Researcher: The target is a DUF488 family protein from Lactobacillaceae: MVYMVKIERIYGTESKGYRILIDSLWPRGVSKEKAAIDLWAKDIAPSADLRKQFYDHDIDEMAFRAIYLTELSSNPASKDFLQTLRDHEDSVLLYAAKDDHENNAKVLADYLKRQGFDFSKNEPEKEPDKDDQESKI

The starting antibody Fv is: VH: QVQLQQPGAELVKPGASVRLSCKASGYVSTNERVYWVRQRPGQGLQSIGGIKRSKGKTNFNERFKTKATLTVDKSSSIAYLQLNSLTSEDSAVYYCTRLVVRRTSRTKQYWGQGTLVTVSA VL: DIQMTQTTSSLSASLGDRVTISCRASQDVKAYLNWYQQKPDGTVKLLIYYVPISSSGVSSRFSGSGSGTDYSLTIKNLEQEDIATYFCQQRRNKRWTFGGGTKLEIK

Computed backbone of the complex, before any changes:
């Protein structure tokens, strides 16, 4: 069985489905009402200790990736997270910042691919700043 | 390429102190950490502690907290380990090692050749 | 401090062999596990860091694996230059601790 998942930045996206925030902190400038988050999966984000070591330049990105994958494999919350994804064939994983959070999201995506999930491209949606007066309603 | 230069040997008397040097040849970052590891005859590696060059902040394994002092000379790229109140149990080879961590590259770790400290009456 | 145990103190093998060296931590080190090679002349070299990552310039014949408290170093296609003592080390915290070492000899 192939499970399809989307992964996107939370800013500027309107993708529908089961919307999951994967950051450890709530994104700045995002109201809970407007974001329409169905699940805040902060327990599967990188640990505070791991984030601190990376911020302090004590580890490189390769080490960060290896440690985060290990955290995901041994984290009890990972079982619940995987089940949530299996229960919703239309899940959208959302992250805030481009730098560190995008790196976390890439590692999480690699973990999920190992668990049998596949990732769809976000290409079915048109760019929102195009002129679409003909297509409304 | 970084190479770490350490004196080959030190002969000291019980109760005395010794200060071991570790000089880097080549460029090192001010955020680099220098660690010290000893190896007693016929035994494995034992960590002593480390020091961050930029701020001089130290950490020690518990058994060395009162035995050892770590310092750096920022102007000369030399790190120092001072050992106090030496006994025969302190006879060992003392290595310095330096980690170079960069965000997008593999971490590199450089080791000195070690200083043989002999504590003898 | 976290105790690191290498129950095999020495190991003999033939050129071309595959060997595996075991390391056990007294508590979960969460992949903060490194491997070092110490040549007979005392020279120490980082081989593997944070479980699977090869250090720069290290042959692909060396690989690290494991999780939790149990870790291993595998050396395949043994060469004469592999005569050394191999140490595991945890970096789960700043109080590094090493295993007792496993001496590898070639028959």
């Amino acid at each position: 069985m192939v499970y399809m998942v989307k992964i996107e930045r939370i800013y500027g996206t309107e993708s529908k489905g089961y919307r999951i925030l994967i950051d450890s902190l709530w994104p700045r400038g995002v109201s809970k009402e407007k974001a329409a988050i169905d699940l805040w999966a902060k327990d599967i984000a990188p640990s505070a200790d791991l984030r601190k070591q990376f911020y302090d330049h004590d580890i490189d990105e390769m080490a960060f990736r290896a440690i985060y994958l290990t955290e995901l494999s041994s984290n009890p919350a990972s079982k619940d997270f995987l089940q949530t994804l299996r229960d919703h064939e239309d899940s959208v994983l959302l992250y805030a910042a481009k730098d560190d959070h995008e790196n976390n999201a890439k590692v999480l995506a690699d973990y999920l691919k190992r668990q049998g999930f596949d990732f769809s491209k976000n290409e079915p949606e048109k760019e929102p700043d195009k002129d679409d007066q003909e297509s409304k309603i | 390429q970084v190479q770490l230069q350490q004196p080959g040997a030190e002969l000291v008397k019980p109760g005395a102190s010794v200060r071991l040097s570790c000089k880097a040849s080549g460029y090192v970052s001010t955020n680099e950490r220098v660690y010290w590891v000893r190896q007693r005859p016929g035994q494995g590696l034992q960590s002593i502690g480390g020091i961050k060059r930029s701020k001089g902040k130290t950490n020690f394994n518990e058994r060395f907290k009162t035995k050892a002092t770590l310092t750096v000379d920022k102007s000369s790229s030399i790190a120092y380990l001072q050992l106090n109140s030496l006994t025969s149990e302190d006879s060992a080879v003392y290595y310095c090692t330096r980690l170079v961590v960069r965000r997008t590259s593999r971490t590199k770790q450089y080791w000195g050749q070690g200083t043989l400290v002999t504590v003898s009456a | 401090d976290i105790q690191m145990t290498q129950t095999t103190s020495s190991l003999s093998a033939s050129l071309g062999d595959r060997v595996t060296i075991s390391c056990r931590a007294s508590q979960d080190v969460k992949a903060y596990l490194n491997w070092y090679q110490q040549k007979p002349d005392g020279t120490v070299k980082l081989l593997i860091y944070y479980v699977p990552i090869s250090s720069s310039g290290v042959s692909s014949r060396f690989s690290g694996s494991g999780s939790g408290t149990d870790y291993s170093l595998t050396i395949k296609n043994l060469e004469q230059e592999d005569i050394a003592t191999y140490f595991c080390q945890q970096r789960r915290n700043k109080r590094w601790t090493f295993g007792g070492g496993t001496k590898l000899e070639i028959k």

Where do they meet?

Modeller: At the target's His57–Asp58–Ile59–Asp60 loop and nearby helices, which offer acidic Asp49, Glu61 and Asp100 alongside nonpolar Phe54, Met62, Ala63 and Ile67. Binder residues are marked VH or VL, unmarked residues are the target's, and numbering is sequential along each chain. All structures and outcomes here are predictions, with no measurements behind them.

Researcher: VH Arg33, in CDR-H1, forms a salt bridge with Asp58. Is predicted binding worse or better with VH Arg33His?

Modeller: Better, and this becomes the baseline, the design to beat. The pose shifts, and histidine only grazes Asp58. A compact ring may fit beside the loop more easily, though the contacts alone don't explain the gain.

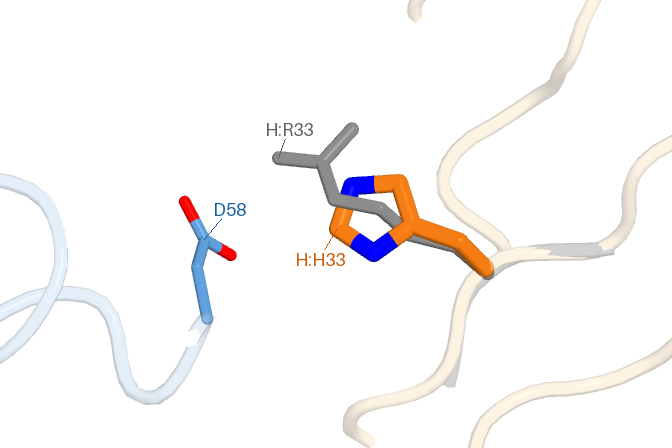
VH Arg33His beside Asp58, with the old binder laid onto the new pose, the old side chain gray, the new orange and the target blue. Dashes in these pictures mark polar contacts in a single prediction; the text goes by what most predictions agree on, which may be fewer bonds.

Researcher: VH Asn31, also in CDR-H1, brushes His57. Is VH Asn31Tyr likely to harm binding?

Modeller: No, it is predicted to be neutral, so the baseline stands. Tyrosine rests against His57, apparently adding little.

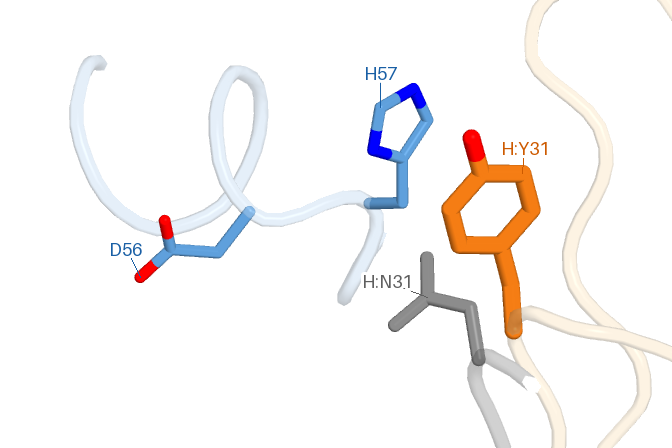
VH Asn31Tyr with target Asp56 and His57.

Researcher: VH Thr107, in CDR-H3, hydrogen-bonds to Asp60 through both backbone and side chain. In which direction does VH Thr107Asn push modelled binding?

Modeller: Sharply downward, with no reliable pose. The longer amide probably cannot reproduce the hydroxyl's geometry against the carboxylate.

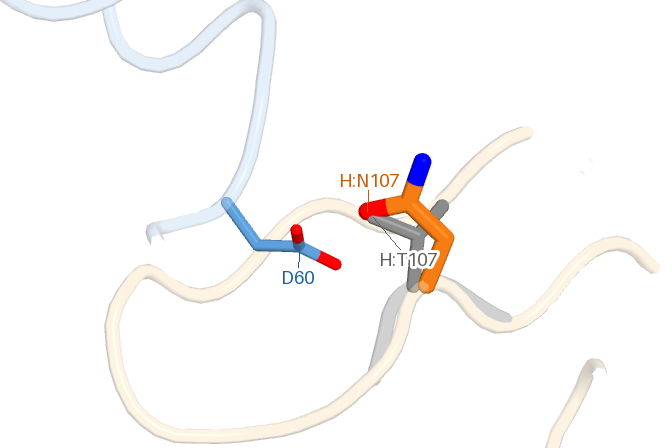
VH Thr107Asn laid onto the earlier pose, with target Asp60.

Researcher: Back at VH Asn31 and its light touch on His57, is predicted binding worse or better with VH Asn31Gln?

Modeller: Neither; it is about the same. Glutamine merely skims Asp56, seemingly trading one marginal contact for another.

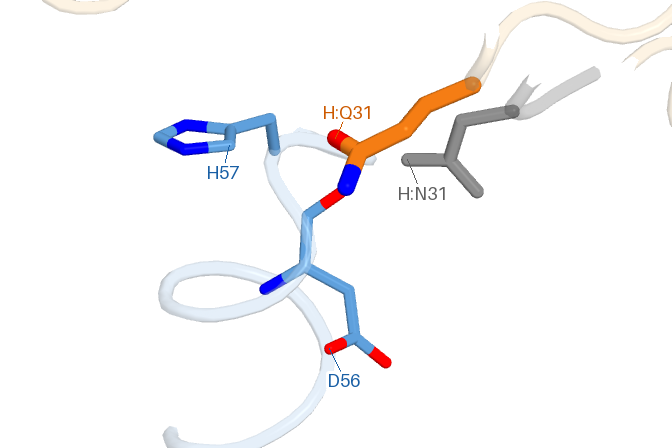
VH Asn31Gln with target Asp56 and His57.

Researcher: VH Arg103, in CDR-H3, lies against Phe54 and Glu61, shares a backbone hydrogen bond with Glu61, and forms salt bridges with Glu61 and Asp100. Is VH Arg103Thr likely to be harmful?

Modeller: Yes, the predicted harm is large, and no dependable pose emerges. Short, neutral threonine presumably cannot cover the aromatic ring and reach the acids.

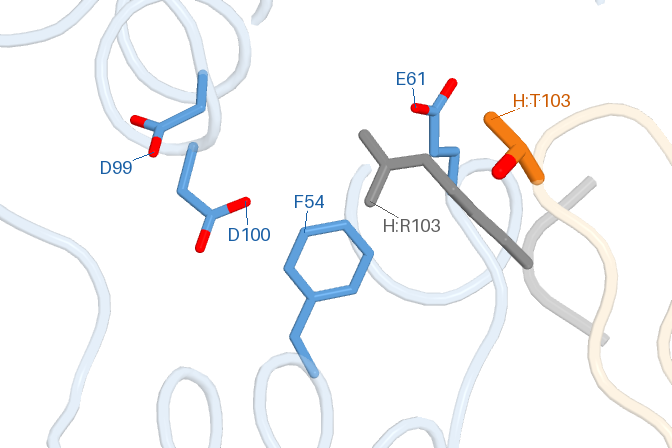
VH Arg103Thr with target Phe54, Glu61, Asp99 and Asp100.

Researcher: Which way does VH Arg103Ile push computed binding, given that arginine's contacts with Phe54, Glu61 and Asp100?

Modeller: Far downward. Isoleucine finds no lasting partner, and the pose moves. VH Leu99 now meets Asp58, and VL Tyr32 reaches Asp49 and the Leu50 backbone, but VH Val101 loses Asp58, VH Arg106 loses Met62 and VL Ala31 loses Thr70. Hydrophobicity alone seems no substitute for reach and charge.

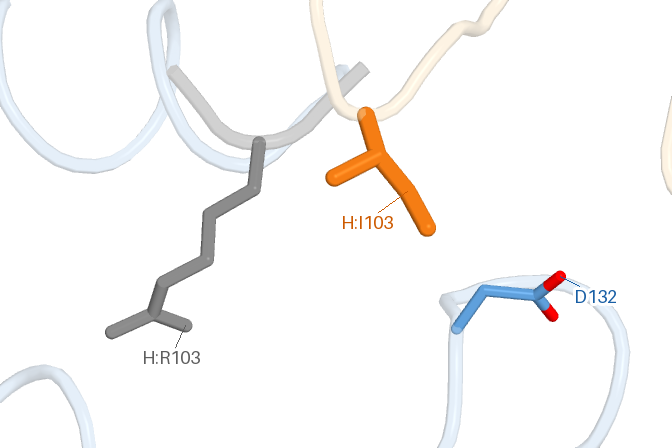
VH Arg103Ile with target Asp132, the old binder laid onto the new pose.

Researcher: This step combines VH Arg103Leu with VL Tyr32Glu/Tyr50Arg/Arg92Lys. Besides the VH Arg103 contacts, it involves VL Tyr32 on Gln53 and Ile67, VL Tyr50 on Ile59, Ala63 and Ile67, and VL Arg92's salt bridge with Asp49. Is predicted binding worse or better?

Modeller: Much worse, with no trustworthy placement. Putting charges against nonpolar surface may compound the loss of VH Arg103, but the effects can't be separated.

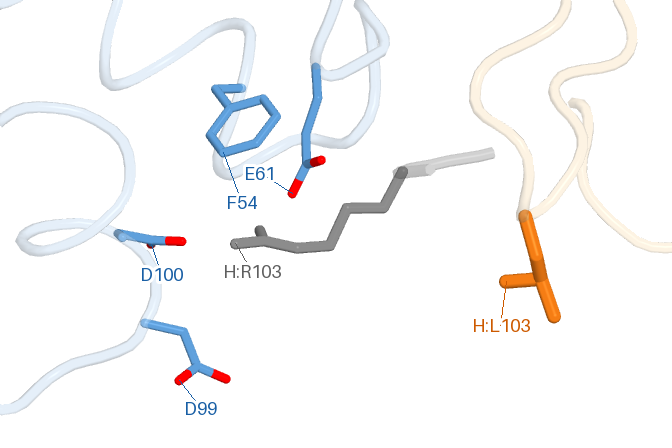
VH Arg103Leu laid onto the earlier pose, with target Phe54, Glu61, Asp99 and Asp100.

Researcher: VL Tyr50, in CDR-L2, covers Ile59, Ala63 and Ile67. Is VL Tyr50Gln alone likely to hurt?

Modeller: Yes, severely in the prediction, and the pose is uncertain. That hydrophobic patch probably suits a broad ring better than a flexible polar amide.

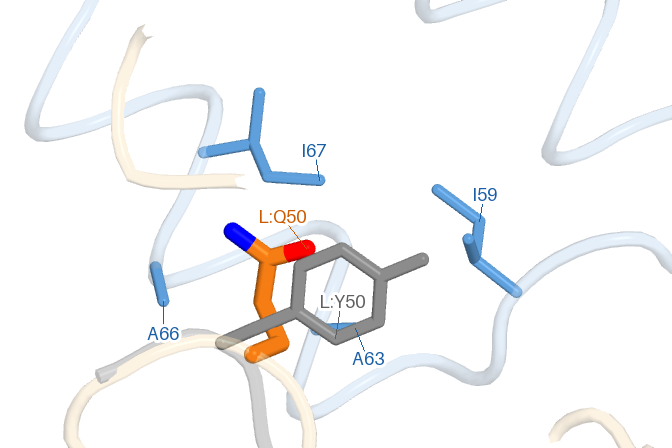
VL Tyr50Gln with target Ile59, Ala63, Ala66 and Ile67.

Researcher: VL Lys30, in CDR-L1, grazes Ile67 and Thr70. In which direction does VL Lys30Gly push expected binding?

Modeller: Upward, so it joins VH Arg33His in the baseline. Glycine just brushes Thr70, while neighbouring VL Ala31 moves from Thr70 onto Ile67. Removing the side chain or freeing the backbone may let the loop settle against the helix.

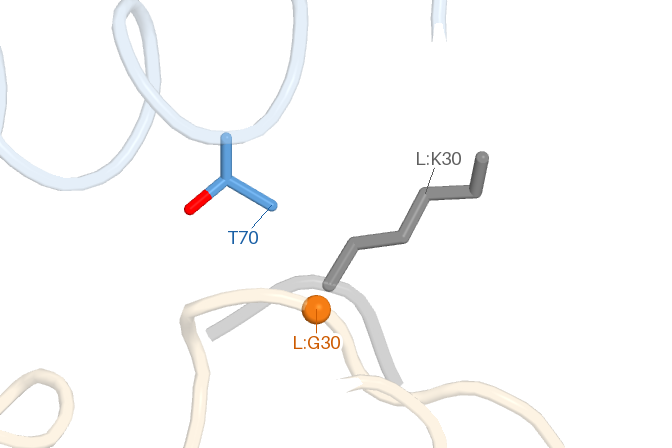
VL Lys30Gly with target Thr70.

Researcher: In this baseline, VH Asn31 sits against His57. Is predicted binding worse or better with VH Asn31Tyr now?

Modeller: Essentially unchanged, and it isn't kept. Tyrosine also leans on His57, so either side chain seems to serve.

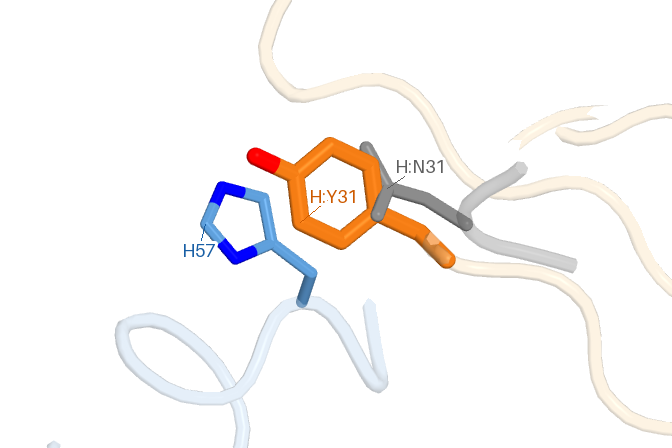
VH Asn31Tyr with target His57.

Researcher: VL Val29, in CDR-L1, has no persistent target contact. Is VL Val29Ile likely to be harmful?

Modeller: No, the prediction is neutral, and valine stays. Isoleucine doesn't engage the target either, and the loop apparently tolerates the extra carbon.

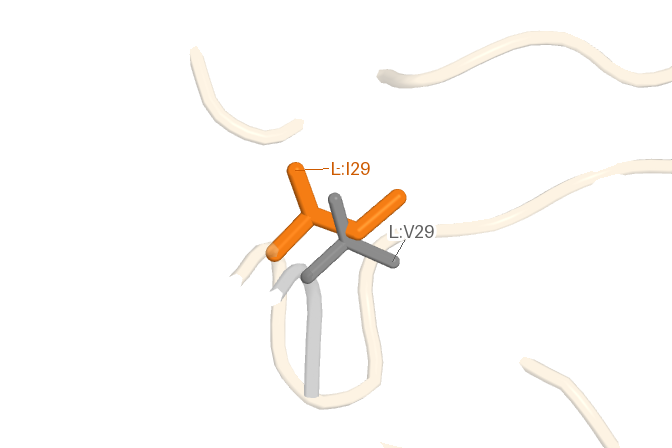
VL Val29Ile, with no target residue close enough to draw.

Researcher: VH Val28 touches Ile137, in the target's C-terminal tail, where VH Thr104 meets Asp129 and makes a backbone hydrogen bond to Asp132. VH Arg106 lies on Met62, and VL Gly30 skims Thr70. Which way does VH Val28Leu/Thr104Val/Arg106Thr with VL Gly30Glu push modelled binding?

Modeller: Steeply downward, leaving no credible pose. Losing the cover over Met62 or the glycine's freedom could contribute, but no substitution is isolated.

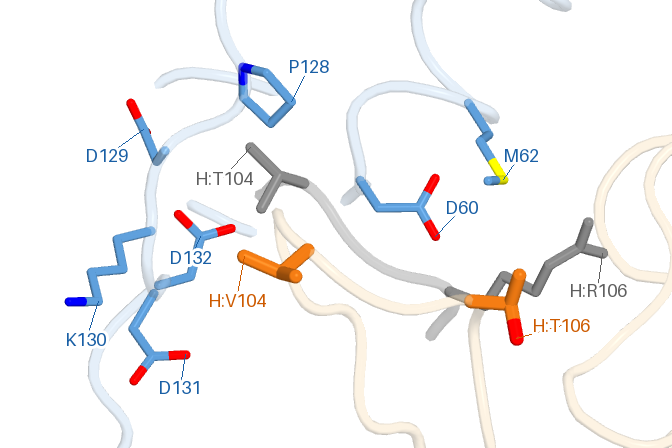
VH Thr104Val/Arg106Thr laid onto the earlier pose, with target Asp60, Met62 and Pro128 through Asp132.

Researcher: VH Val28 touches Ile137, and VH Arg102 touches Asp132. VH Arg103 engages Phe54, Glu61, Asp100 and Asp129, near like-charged Lys126, while VL Tyr32 holds Gln53 and Ile67. Is predicted binding worse or better with VH Val28Arg/Arg102Leu/Arg103Ser plus VL Tyr32Ser?

Modeller: Worse. None of the new VH residues keeps a stable contact, VL Ser32 scarcely reaches Ile67, and VL Tyr50 loses Ile59. A new salt bridge from VL Lys94 to Asp58 apparently can't offset the combined losses.

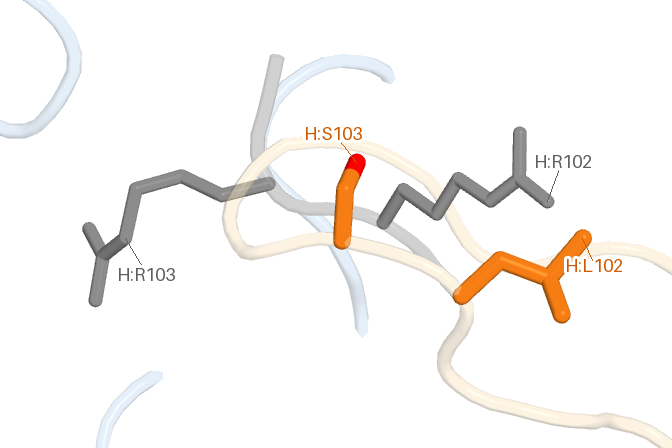
VH Arg102Leu/Arg103Ser, the old binder laid onto the new pose, with no target residue close enough to draw.

Researcher: Framework residue VL Tyr49 presses against Asp60 and hydrogen-bonds to it. Is VL Tyr49Val likely to harm binding?

Modeller: Yes, a large loss is predicted. Valine makes no lasting contact, the pose shifts, VH Val101 loses Asp60 and VL Tyr50 loses Ile59. The tyrosine probably helps position the target loop for those other contacts.

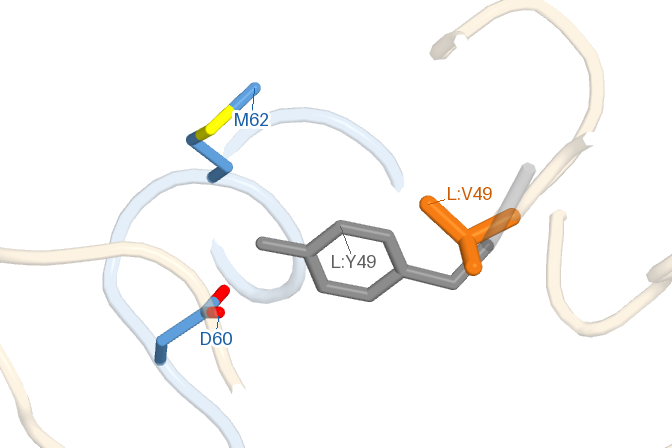
VL Tyr49Val with target Asp60 and Met62.

Researcher: VH Val28 meets Ile137, VH Asn31 meets His57, VH Leu99 has no regular partner, and VH Ser105 brushes Asp60. In which direction does VH Val28Thr/Asn31Tyr/Leu99Ile/Ser105Gln push computed binding?

Modeller: Upward, and all four enter the baseline. VH Thr28 and VH Ile99 lack stable target contacts, VH Tyr31 lies on His57, and VH Gln105 grazes Asp60. These contacts don't explain the gain. The tyrosine alone is neutral, so credit stays with the group.

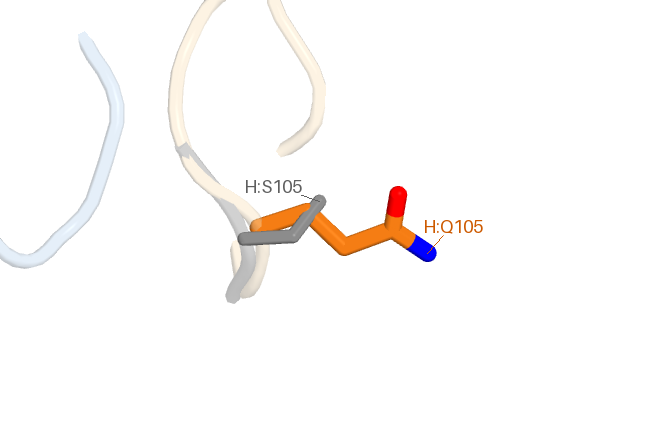
VH Ser105Gln, with no target residue close enough to draw.

Researcher: VH Arg103 holds Phe54, Glu61 and Asp100, VL Ala31 meets Ile67, VL Tyr49 bonds to Asp60, and VL Tyr50 covers Ile59, Ala63 and Ile67. Is predicted binding worse or better with VH Arg103Trp plus VL Ala31Thr/Tyr49Phe/Tyr50Lys?

Modeller: Far worse, without a reliable pose. The charge facing Asp100, the hydroxyl facing Asp60 and the ring over the hydrophobic patch all go together, and any could matter.

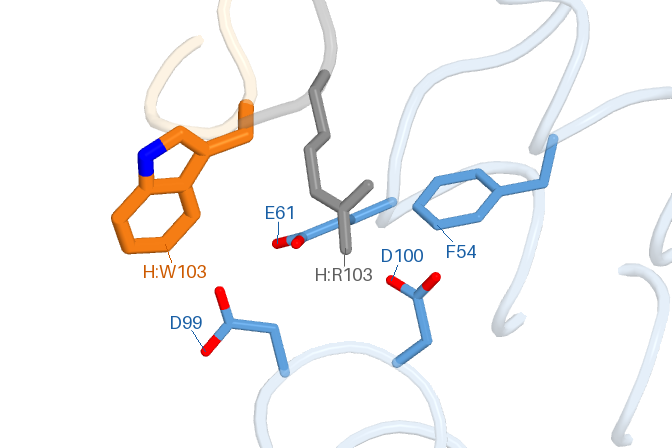
VH Arg103Trp laid onto the earlier pose, with target Phe54, Glu61, Asp99 and Asp100.

Researcher: VL Tyr32, in CDR-L1, lies against Gln53 and Ile67 and hydrogen-bonds to Gln53. Is VL Tyr32Leu likely to be harmful?

Modeller: Yes, predicted binding falls greatly. Leucine keeps Ile67 but not Gln53, and VL Ala31 comes off Ile67. This position seems to need tyrosine's length and polar tip as well as its nonpolar surface.

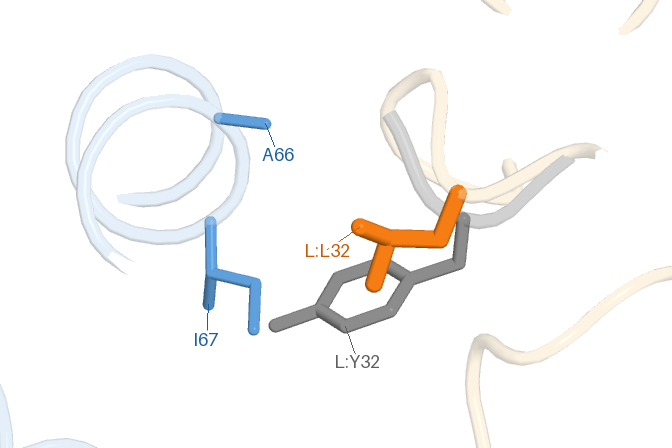
VL Tyr32Leu with target Ala66 and Ile67, the old binder laid onto the new pose.

Researcher: Which design comes out best?

Modeller: The one carrying VH Val28Thr/Asn31Tyr/Arg33His/Leu99Ile/Ser105Gln and VL Lys30Gly. Its interface is confidently modelled, and it is predicted to bind far better than the start: VH: QVQLQQPGAELVKPGASVRLSCKASGYTSTYEHVYWVRQRPGQGLQSIGGIKRSKGKTNFNERFKTKATLTVDKSSSIAYLQLNSLTSEDSAVYYCTRIVVRRTQRTKQYWGQGTLVTVSA VL: DIQMTQTTSSLSASLGDRVTISCRASQDVGAYLNWYQQKPDGTVKLLIYYVPISSSGVSSRFSGSGSGTDYSLTIKNLEQEDIATYFCQQRRNKRWTFGGGTKLEIK

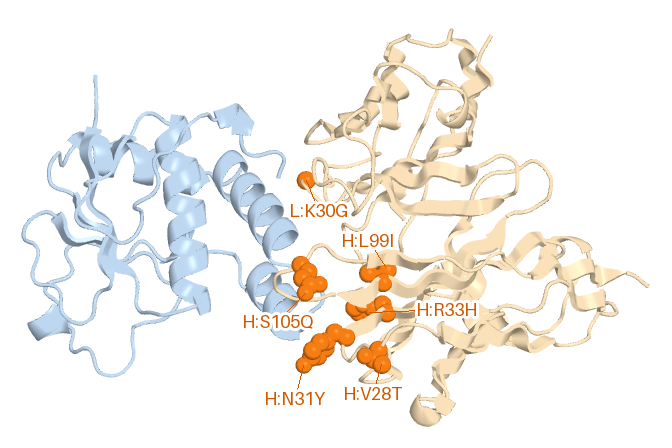
The final complex, target pale blue and binder pale orange, with side chains that differ from the start as orange spheres.

Researcher: So what does this target want from a binder?

Modeller: The predictions favor a long, positive arginine at VH 103, spanning Phe54, Glu61 and Asp100, and hydroxyls from VH Thr107 and VL Tyr49 on Asp60. They also favor tyrosines at VL 50, over Ile59, Ala63 and Ile67, and at VL 32, bridging Gln53 and Ile67.

Around that core, VH Val101 lies along the target loop, and VH Arg106 and VL Ile53 cover Met62. In the final model, Asp58 takes a hydrogen bond from VH His33 and a salt bridge from VH Lys52.

Positive charge isn't preferred everywhere on this acidic site: histidine beats arginine at VH 33, and glycine beats lysine at VL 30. VH 31 and VL 29 tolerate the substitutions tried. The predictions argue against replacing VH Arg103, disturbing the hydrogen bonds to Asp60, or trading the VL interface tyrosines for smaller, nonaromatic side chains.